# Worked problems in binder design: a nanobody against a clostridial phage protein

The target is a phage protein from Clostridium botulinum, and the sequence shown may be only one domain of it. The binder is a nanobody, a single antibody domain of 125 residues. Both chains are numbered sequentially from their first residue, not by an antibody scheme.

Target sequence: MSMNADFQVILKKENDKGEIIDKPLTIVCQSKNPARMVDFHCECIGKNGQMLVGTFVEKAVEENLIVSPKNLIEQINESENVIELYAEIMKEVAEFSDNPKRYRLAKETSKLKDKEQSNK

Starting binder sequence: QVQLVESGGGSVQAGGSLRLSCVASGDISGVYNLGWFRQAPGKEREGVAALSSLLGITYYADSVKGRFTVSLDNAKNTVYLQMNSLKPEDTALYYCAARKGWFFLGGLPGFYDYWGQGTQVTVSA

Modelled complex:
């Protein structure tokens, strides 16, 4: 069975006044068959053994490992913090892929703590 | 909760060899990614060599490929870096690093969670 989890990143956008503002973006991941995940990971490793972070993130959207937003790559590339976003998304997706169930539980716990904080 | 202790650093002349060791201890379950990183004065930390004990994938920086070999002794929880044909530009503080999880990211230091204190390697001309 596939499992979904989400996380949030902050896009840095320049407004009409030249100020940098924060735009939160929710990214949704969907677990894949474990054998496919191992093969997909290996397809994104360069000849020297280095993970190709840009290739991985772009292909993760194509492969439905990242299922929302569908225009993720466009939104990242329009941001002032493009490289940081690629790195952050790679880290979150790697943690999700390591153990989707544990990752989902950790994110759900964080949302409950944030809700409790805002209600005060 | 993962402790990493490096040893084997020292001073050698160019063309020499050294073998670094890194012993992992503590809660090492799920530690499949182990690697060596280095930092010269005034420079950023860079990946030297790394391996996935689970997937059998290795990473080598272009500057060390063919001269350095990373290996693992699972029985001793020890990762090694064999450094041959050393050059003065290899002079740096060498760190061992580890990441829990199966996902191998190669030599990107920002993705490693556990770090040793480092061992100095000095190569004289």
């Amino acid at each position: 069975m596939s499992m979904n989890a989400d996380f949030q990143v902050i896009l840095k956008k320049e407004n009409d006044k030249g100020e940098i503002i924060d735009k939160p973006l929710t990214i949704v991941c969907q677990s894949k068959n474990p054998a496919r995940m191992v093969d997909f990971h290996c397809e994104c490793i360069g000849k020297n053994g280095q993970m190709l972070v840009g290739t991985f993130v772009e292909k993760a959207v194509e492969e439905n490992l990242i299922v929302s937003p569908k225009n993720l790559i466009e939104q990242i590339n329009e941001s002032e913090n493009v490289i940081e976003l690629y790195a952050e998304i790679m880290k979150e997706v790697a943690e999700f892929s390591d153990n989707p169930k544990r990752y989902r539980l950790a994110k759900e716990t964080s949302k409950l703590k944030d809700k409790e904080q805002s209600n005060k | 909760q993962v402790q990493l202790v490096e040893s084997g650093g020292g001073s050698v002349q160019a063309g020499g060899s050294l073998r670094l060791s890194c012993v992992a201890s503590g809660d090492i379950s799920g530690v499949y990614n182990l690697g060596w990183f280095r930092q010269a004065p005034g420079k950023e930390r860079e990946g030297v060599a790394a391996l996935s004990s689970l997937l059998g994938i290795t990473y080598y920086a272009d500057s060390v490929k063919g001269r350095f070999t990373v290996s693992l002794d699972n029985a001793k929880n020890t990762v090694y870096l064999q450094m041959n044909s050393l050059k003065p530009e290899d002079t740096a503080l060498y760190y061992c690093a580890a990441r829990k999880g199966w996902f191998f990211l190669g030599g990107l230091p920002g993705f490693y969670d556990y770090w040793g204190q480092g061992t100095q390697v000095t190569v004289s001309a």

Everything here is computed: a structure prediction model supplies the complexes, and its interface score, not a laboratory assay, settles each verdict. Whether any of these designs binds in reality is unknown.

## The site

The modelled site on the target combines helical residues, among them Met37, Val38, His41, Phe56, Met90, Lys91, Ala94, Ser97 and Asp98, with a loop running from Ile45 to Met51. It offers a greasy patch, an acidic residue at Asp98, and a loop with exposed backbone.

The binder approaches mostly with its third loop, CDR3. In the starting design, Arg99 forms a salt bridge with target Asp98. Trp102 and Phe103 pack against the helices, while Phe104, Leu105 and Gly107 use their backbones to hydrogen-bond to the target. Leu108 rests on Gln50, and Phe111 on Met90 and Lys91. From CDR2, Tyr59 covers Asn48, Gly49 and Gln50, and its framework neighbour Tyr60 makes a backbone hydrogen bond to Asn48.

In each round, changes are made to the reference, which is the best design so far. A variant replaces the reference only if it is predicted to do better.

## p.Phe104Tyr

Is the p.Phe104Tyr variant, altered in the middle of CDR3, a stronger binder than the reference?

Result: No, it is predicted to be weaker, and the starting design remains the reference. Phe104 contributes a backbone hydrogen bond to target His41, which Tyr104 keeps. The tyrosine also packs on Ile45 and Gly49, and its side chain hydrogen-bonds to the backbone of Gly49. Elsewhere, though, Tyr60 loses its backbone bond to Asn48 and Leu105 loses its own to Gln50. Perhaps the local gain does not repay those losses.

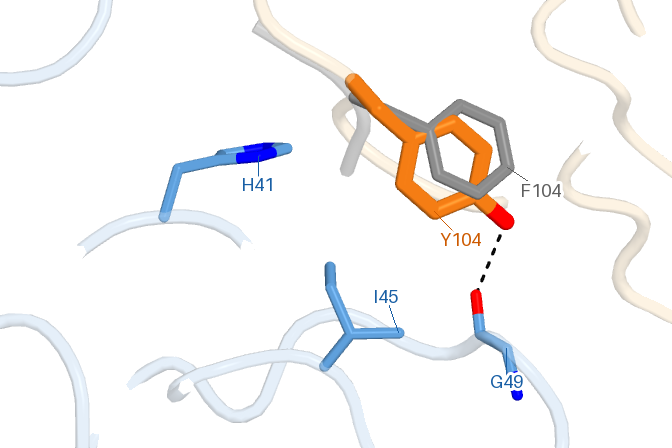
Close-up of p.Phe104Tyr, with the old side chain in gray, the new one in orange, and target residues His41, Ile45 and Gly49 in blue. Throughout, dashed lines are the polar contacts of just the one model drawn; some don't hold up in repeat predictions, and the text doesn't count them.

## p.Lys100Ser, p.Leu105Met and p.Gly110Trp

What verdict would you give p.Lys100Ser, p.Leu105Met and p.Gly110Trp, three CDR3 changes made together, for binding the target?

Result: Favourable; predicted binding goes up, and all three changes carry forward into a new reference. Residue 100 has only slight contact with target Asp98, as lysine or as serine. Met105 keeps Leu105's packing on Met51 and Met90 and its backbone bond to Gln50, and adds a backbone bond with Met51. At position 110, glycine merely grazes Lys91, whereas tryptophan packs on Val53, Ala87 and Met90. Binder Asp113 also gains a salt bridge with Lys91, while Phe111 gives up its packing on Met90 and Lys91. The large nonpolar surface of Trp110 probably helps, but the three changes arrive together and the credit cannot be divided.

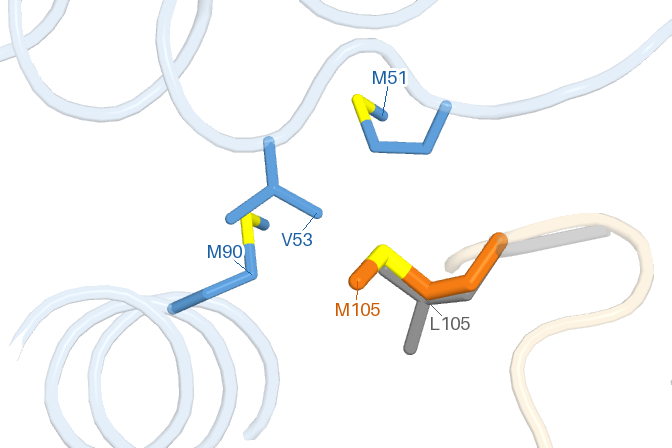
Close-up of p.Leu105Met with target residues Met51, Val53 and Met90.

## p.Gly106Thr

Tighter or looser binding after p.Gly106Thr, a change in the stretch of CDR3 facing the target's loop?

Result: Looser, and by a large margin in the prediction; the reference stays. Residue 106 itself touches Gly49 and Gln50 only lightly, before and after. The damage appears next door: Met105 loses its backbone bonds to Gln50 and Met51, and Gly107 loses its bond to Gln50. A new hydrogen bond from framework Lys65 to Asn48 does not make up for them. A likely reading is that glycine's lack of a side chain lets this stretch sit close to the target, and threonine's added bulk disturbs it.

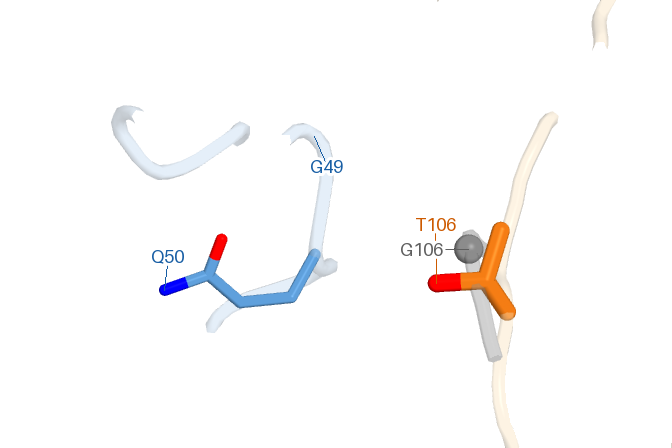
Close-up of p.Gly106Thr with target residues Gly49 and Gln50.

## p.Leu108Val

Is the p.Leu108Val variant, trimmed by a little at a CDR3 position over target Gln50, a stronger binder than the reference?

Result: No, the two are predicted to be equivalent, so the reference is kept. Leu108 packs on Gln50, and the smaller Val108 has no lasting contact with the target. Trp110 also loses its packing on Val53 and Ala87, and Asp113 its salt bridge with Lys91, while Phe103 gains packing on Asp98. On contacts alone one might expect a decline, and the contacts do not explain why the prediction holds level.

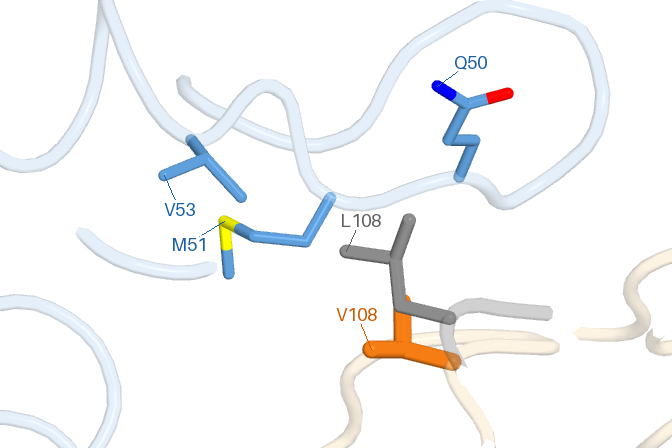
Close-up of p.Leu108Val with target residues Gln50, Met51 and Val53.

## p.Phe103Asp

What verdict would you give p.Phe103Asp, at the CDR3 residue facing the helical patch, for binding the target?

Result: Unfavourable; predicted binding drops sharply, and the reference stands. Phe103 is the most widely connected residue in the interface. It packs on His41, Met51, Phe56, Met90, Ala94 and Ser97, and its backbone hydrogen-bonds to Asp98. With aspartate, the model no longer places the residue with confidence. The probable reason is that a small, charged side chain is a poor substitute for an aromatic ring in a mostly nonpolar pocket.

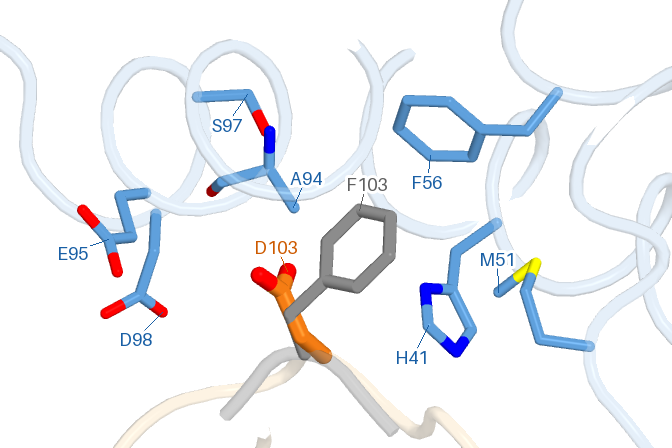
Close-up of p.Phe103Asp with target residues His41, Met51, Phe56, Ala94, Glu95, Ser97 and Asp98.

## p.Gly106Tyr

Tighter or looser binding after p.Gly106Tyr, which puts an aromatic residue at the CDR3 glycine beside Gly49 and Gln50?

Result: Looser, again by a wide margin in the prediction, and the reference is unchanged. Gly106 makes only light contact with the target's loop, yet the model cannot settle on a position for Tyr106. As with threonine, the simplest inference is that there is little room here for a side chain.

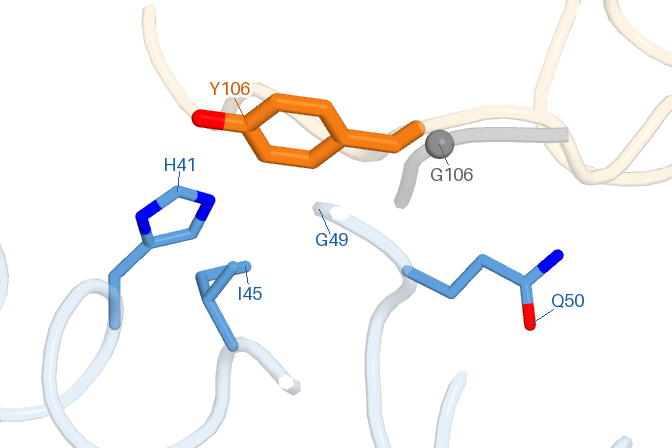
Close-up of p.Gly106Tyr with target residues His41, Ile45, Gly49 and Gln50.

## p.Phe104Tyr on the current reference

The change from the opening round returns, now alongside Ser100, Met105 and Trp110. Is the p.Phe104Tyr variant a stronger binder than the reference?

Result: Yes, it is predicted to be stronger, and Tyr104 joins the reference. The backbone bond to His41 persists. The tyrosine packs on His41, Ile45 and Gly49, and its side chain hydrogen-bonds to the backbone of Gly49. CDR2 residue Ile57 now packs on Ile45 as well, although Asp113 loses its salt bridge with Lys91. This time Met105 keeps its backbone bond to Gln50, the one Leu105 lost in the earlier attempt. That may be why the same hydroxyl now pays off, and it shows that a change's value depends on its surroundings.

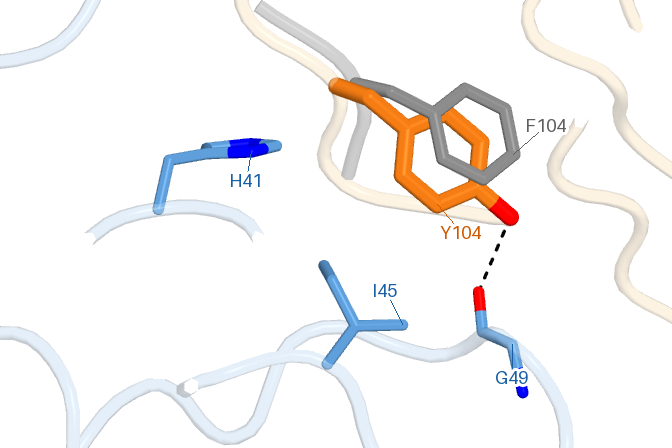
Close-up of p.Phe104Tyr in the later reference, with target residues His41, Ile45 and Gly49.

## p.Leu55Met

What verdict would you give p.Leu55Met, in CDR2 near the target's helix, for binding the target?

Result: Unfavourable; predicted binding goes down, and Leu55 stays in the reference. Leu55 brushes Val38, His41 and Cys42. Met55 packs properly on His41, and Trp110 gains a backbone hydrogen bond to Lys91. Both differences look like gains, so the contacts do not account for the decline.

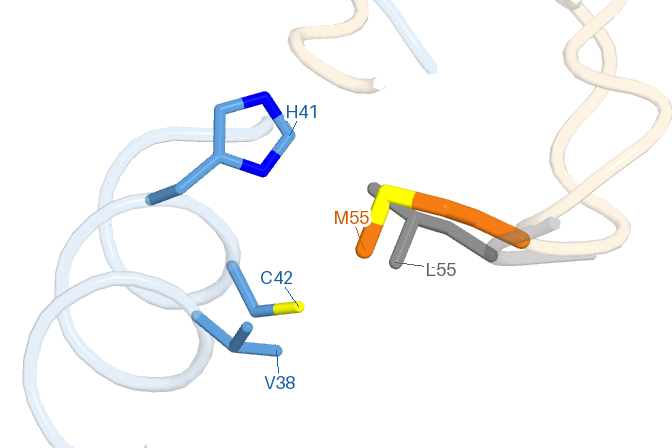
Close-up of p.Leu55Met with target residues Val38, His41 and Cys42.

## p.Tyr104Phe, p.Leu108Asn and p.Trp110Gly

Tighter or looser binding after p.Tyr104Phe, p.Leu108Asn and p.Trp110Gly, three changes within CDR3?

Result: Looser, with a large predicted loss, so the reference remains. Phe104 retains only the backbone bond to His41, without tyrosine's packing or its side-chain bond to Gly49. Asn108 grazes Gln50 and Val53 where leucine packed on Gln50. Gly110 gives up tryptophan's packing on Ala87, Met90 and Lys91. Met105 also loses both backbone bonds, while Tyr60 regains its bond to Asn48 and Phe111 its packing on Met90 and Lys91. Less nonpolar and aromatic surface on the target is a reasonable explanation for the set, but no single change can be blamed.

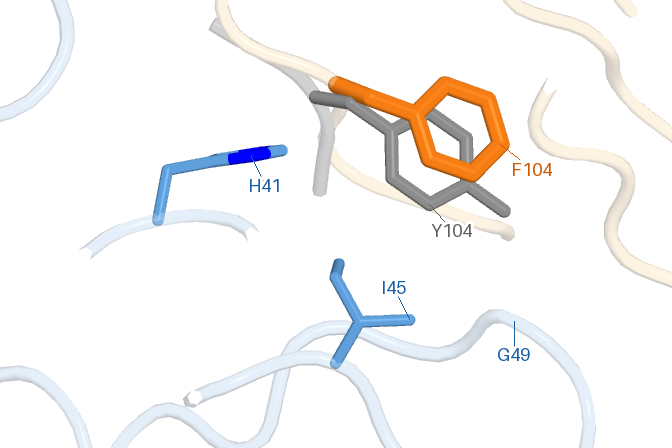
Close-up of p.Tyr104Phe with target residues His41, Ile45 and Gly49.

## p.Leu55Ile, p.Arg99Ala and p.Tyr104Trp

Is the variant carrying p.Leu55Ile in CDR2, with p.Arg99Ala and p.Tyr104Trp in CDR3, a stronger binder than the reference?

Result: No, it is predicted to be far weaker, and the reference holds. Ile55 touches the target as lightly as leucine did. Trp104 keeps both hydrogen bonds and packs on Ile45 and Met51, so its contacts remain substantial. Ala99, however, loses the salt bridge with Asp98 and has no steady contact. Nearby, Trp102 trades its bond and packing at Ser97 for a hydrogen bond to Asp98. The missing positive charge is a plausible cause, though this combination cannot prove it.

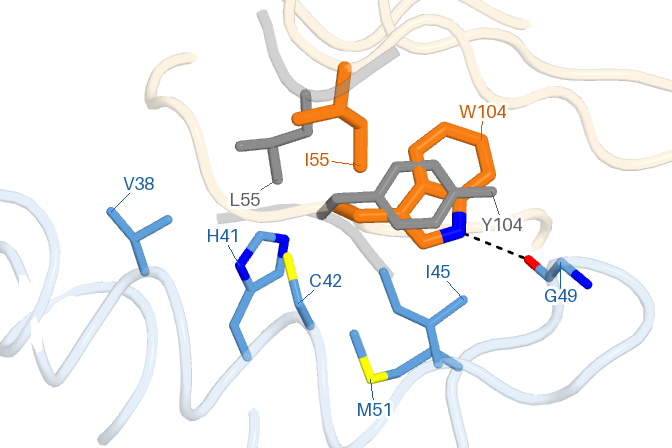
Close-up of p.Tyr104Trp and p.Leu55Ile with target residues Val38, His41, Cys42, Ile45, Gly49 and Met51.

## p.Arg99Ile

What verdict would you give p.Arg99Ile, a single change at the start of CDR3, for binding the target?

Result: Unfavourable; predicted binding falls steeply, and Arg99 is retained. Ile99 makes no steady contact, so the salt bridge with Asp98 is gone. Trp102 loses its side-chain bond to the backbone of Ser97, and Phe103 its backbone bond to Asp98. Phe111 gains contacts with Ala87 and Lys91, without rescuing the design. Here position 99 is tested alone, and the inference is firmer: a nonpolar side chain cannot answer the negative charge of Asp98.

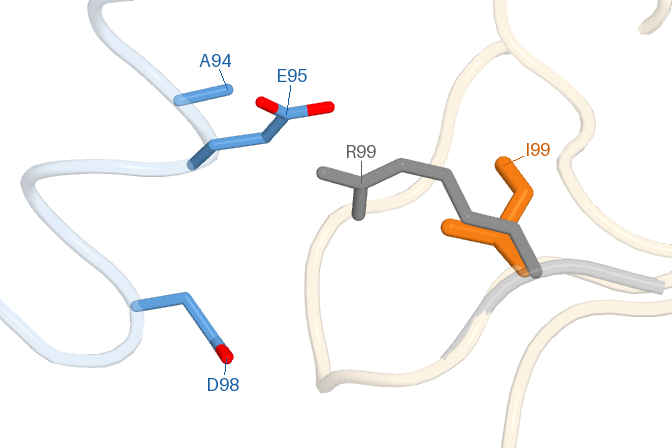
Close-up of p.Arg99Ile with target residues Ala94, Glu95 and Asp98.

## p.Gly101Asp

Tighter or looser binding after p.Gly101Asp, at a CDR3 glycine close to target Asp98?

Result: Looser, with a large predicted drop; the reference is unchanged. Gly101 has only a slight contact with Asp98, and the model gives Asp101 no reliable position. Placing a second negative charge near Asp98 probably brings repulsion.

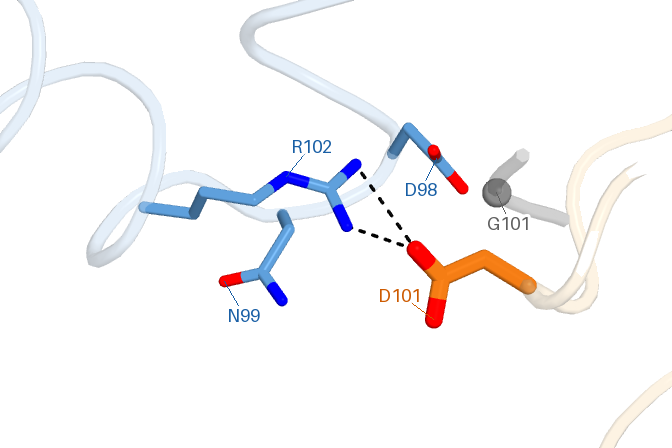
Close-up of p.Gly101Asp with target residues Asp98, Asn99 and Arg102.

## p.Arg99Gly, p.Trp102Phe and p.Trp110Asp

Is the variant with p.Arg99Gly, p.Trp102Phe and p.Trp110Asp, spread across CDR3, a stronger binder than the reference?

Result: No, it is predicted to be much weaker, and the reference stays. Three anchors change at once: Arg99 with its salt bridge, Trp102 with its packing on Met37, Val38, His41, Ser97 and Asp98, and Trp110 with its packing on Ala87, Met90 and Lys91. None of the replacements is placed with confidence. Losing the charge at 99 would fit the earlier single change, but the shares of the other two remain unknown.

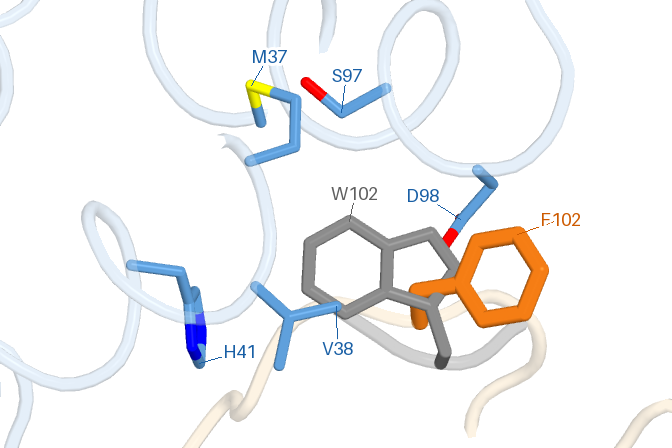
Close-up of p.Trp102Phe, the variant laid onto the earlier design's pose, with target residues Met37, Val38, His41, Ser97 and Asp98.

## p.Ser100Thr, p.Phe103Tyr and p.Gly107Phe

What verdict would you give p.Ser100Thr, p.Phe103Tyr and p.Gly107Phe, all in CDR3, for binding the target?

Result: Unfavourable; predicted binding goes down a long way, and the reference is kept. Ser100 hardly meets the target, but Phe103 fills the helical patch and Gly107 makes a backbone bond to Gln50. All three new residues lack a dependable modelled position. Bulk at Gly107 or a polar hydroxyl at 103 could each be responsible; the combination does not say which.

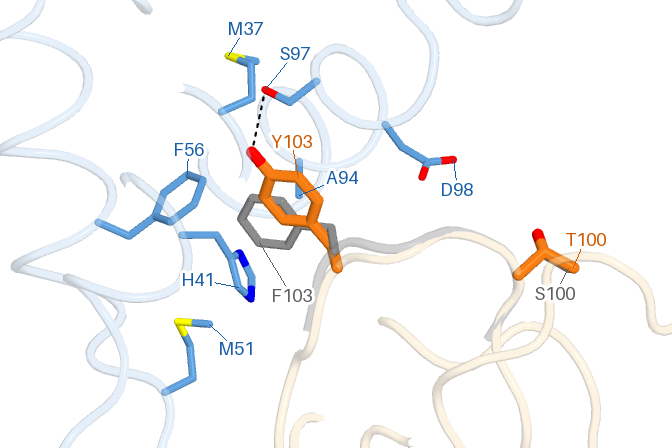
Close-up of p.Phe103Tyr and p.Ser100Thr with target residues Met37, His41, Met51, Phe56, Ala94, Ser97 and Asp98.

## p.Gly106Lys

Tighter or looser binding after p.Gly106Lys, which brings a long, charged side chain to the glycine beside Gly49 and Gln50?

Result: Looser, and heavily so in the prediction, leaving the reference as it was. Lys106 has no trustworthy position in the model. Threonine, tyrosine and lysine differ in size and polarity but share the same fate here, which suggests that the problem is having a side chain at all.

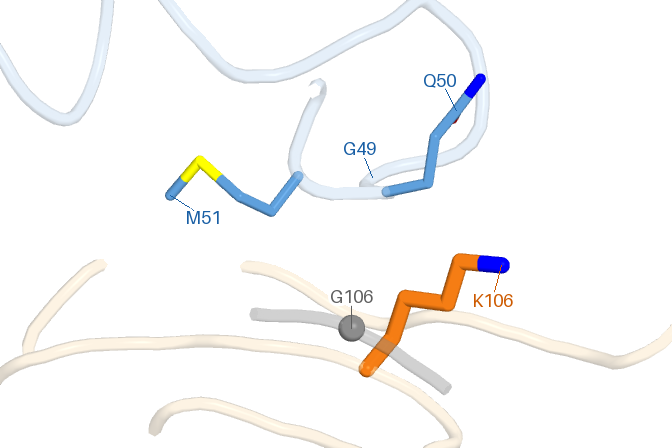
Close-up of p.Gly106Lys with target residues Gly49, Gln50 and Met51.

## p.Leu108Phe

Is the p.Leu108Phe variant, enlarged at the CDR3 position over Gln50, a stronger binder than the reference?

Result: Yes, it is predicted to be stronger, and Phe108 enters the reference. Leucine packs on Gln50 alone; phenylalanine covers Gln50 and Val53. Met105 loses its backbone bond to Gln50, but the larger nonpolar contact probably outweighs that.

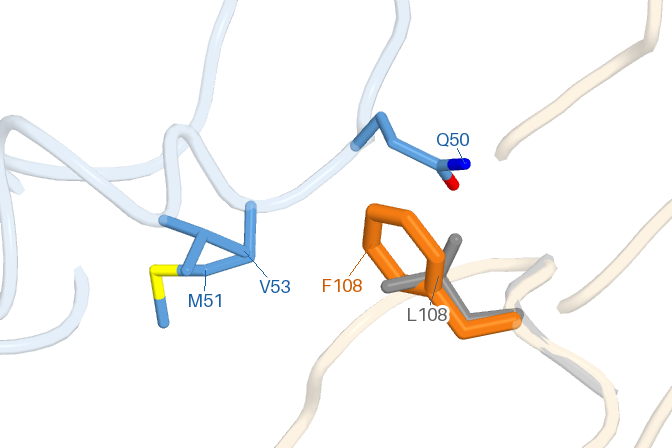
Close-up of p.Leu108Phe with target residues Gln50, Met51 and Val53.

## The resulting design

The best design overall is this reference, which carries p.Lys100Ser, p.Phe104Tyr, p.Leu105Met, p.Leu108Phe and p.Gly110Trp. It is predicted to bind far better than the starting design.

Final binder sequence: QVQLVESGGGSVQAGGSLRLSCVASGDISGVYNLGWFRQAPGKEREGVAALSSLLGITYYADSVKGRFTVSLDNAKNTVYLQMNSLKPEDTALYYCAARSGWFYMGGFPWFYDYWGQGTQVTVSA

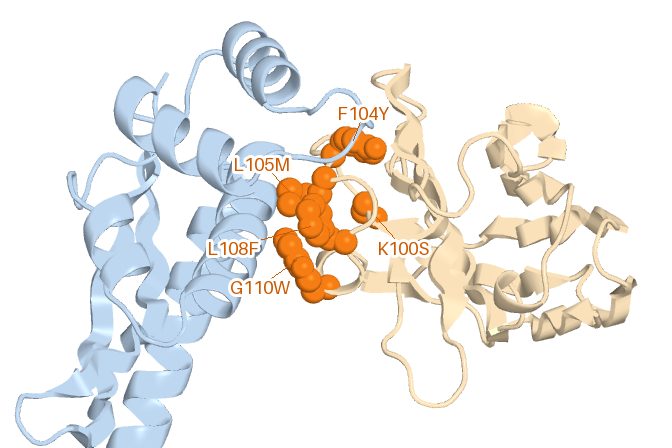
The whole final complex, with the target in pale blue, the binder in pale orange, and side chains that differ from the start as orange spheres.

## What this target wants from a binder

The predictions favor a CDR3 that matches a charge at one end and lays nonpolar surface along the rest. Position 99 should be arginine, paired with target Asp98: isoleucine alone costs a great deal, and the sets containing alanine or glycine also fail. Acidic residues near Asp98 are best avoided, as p.Gly101Asp suggests.

Position 103 calls for phenylalanine against the helical patch. Aspartate is clearly unsuitable, while tyrosine has been tried only in a losing set. Trp102 makes broad contacts and looks worth keeping, though it has never been tested by itself.

Position 104 favors tyrosine, which reaches the backbone of Gly49, but only in the later setting; in the starting design the same change was unfavourable. Position 108 favors a large nonpolar side chain: phenylalanine improves on leucine, and valine merely matches it. Trp110 and Met105 arrived in a winning set and make good contacts, so they are sensible choices whose separate worth is unproven.

Position 106 should remain glycine, since every replacement tried there is predicted to be far worse. Gly107 deserves similar caution, on weaker evidence. In CDR2, Leu55 is better left alone, even though methionine appears to add contact. That is a useful closing reminder: more contacts do not always mean better predicted binding.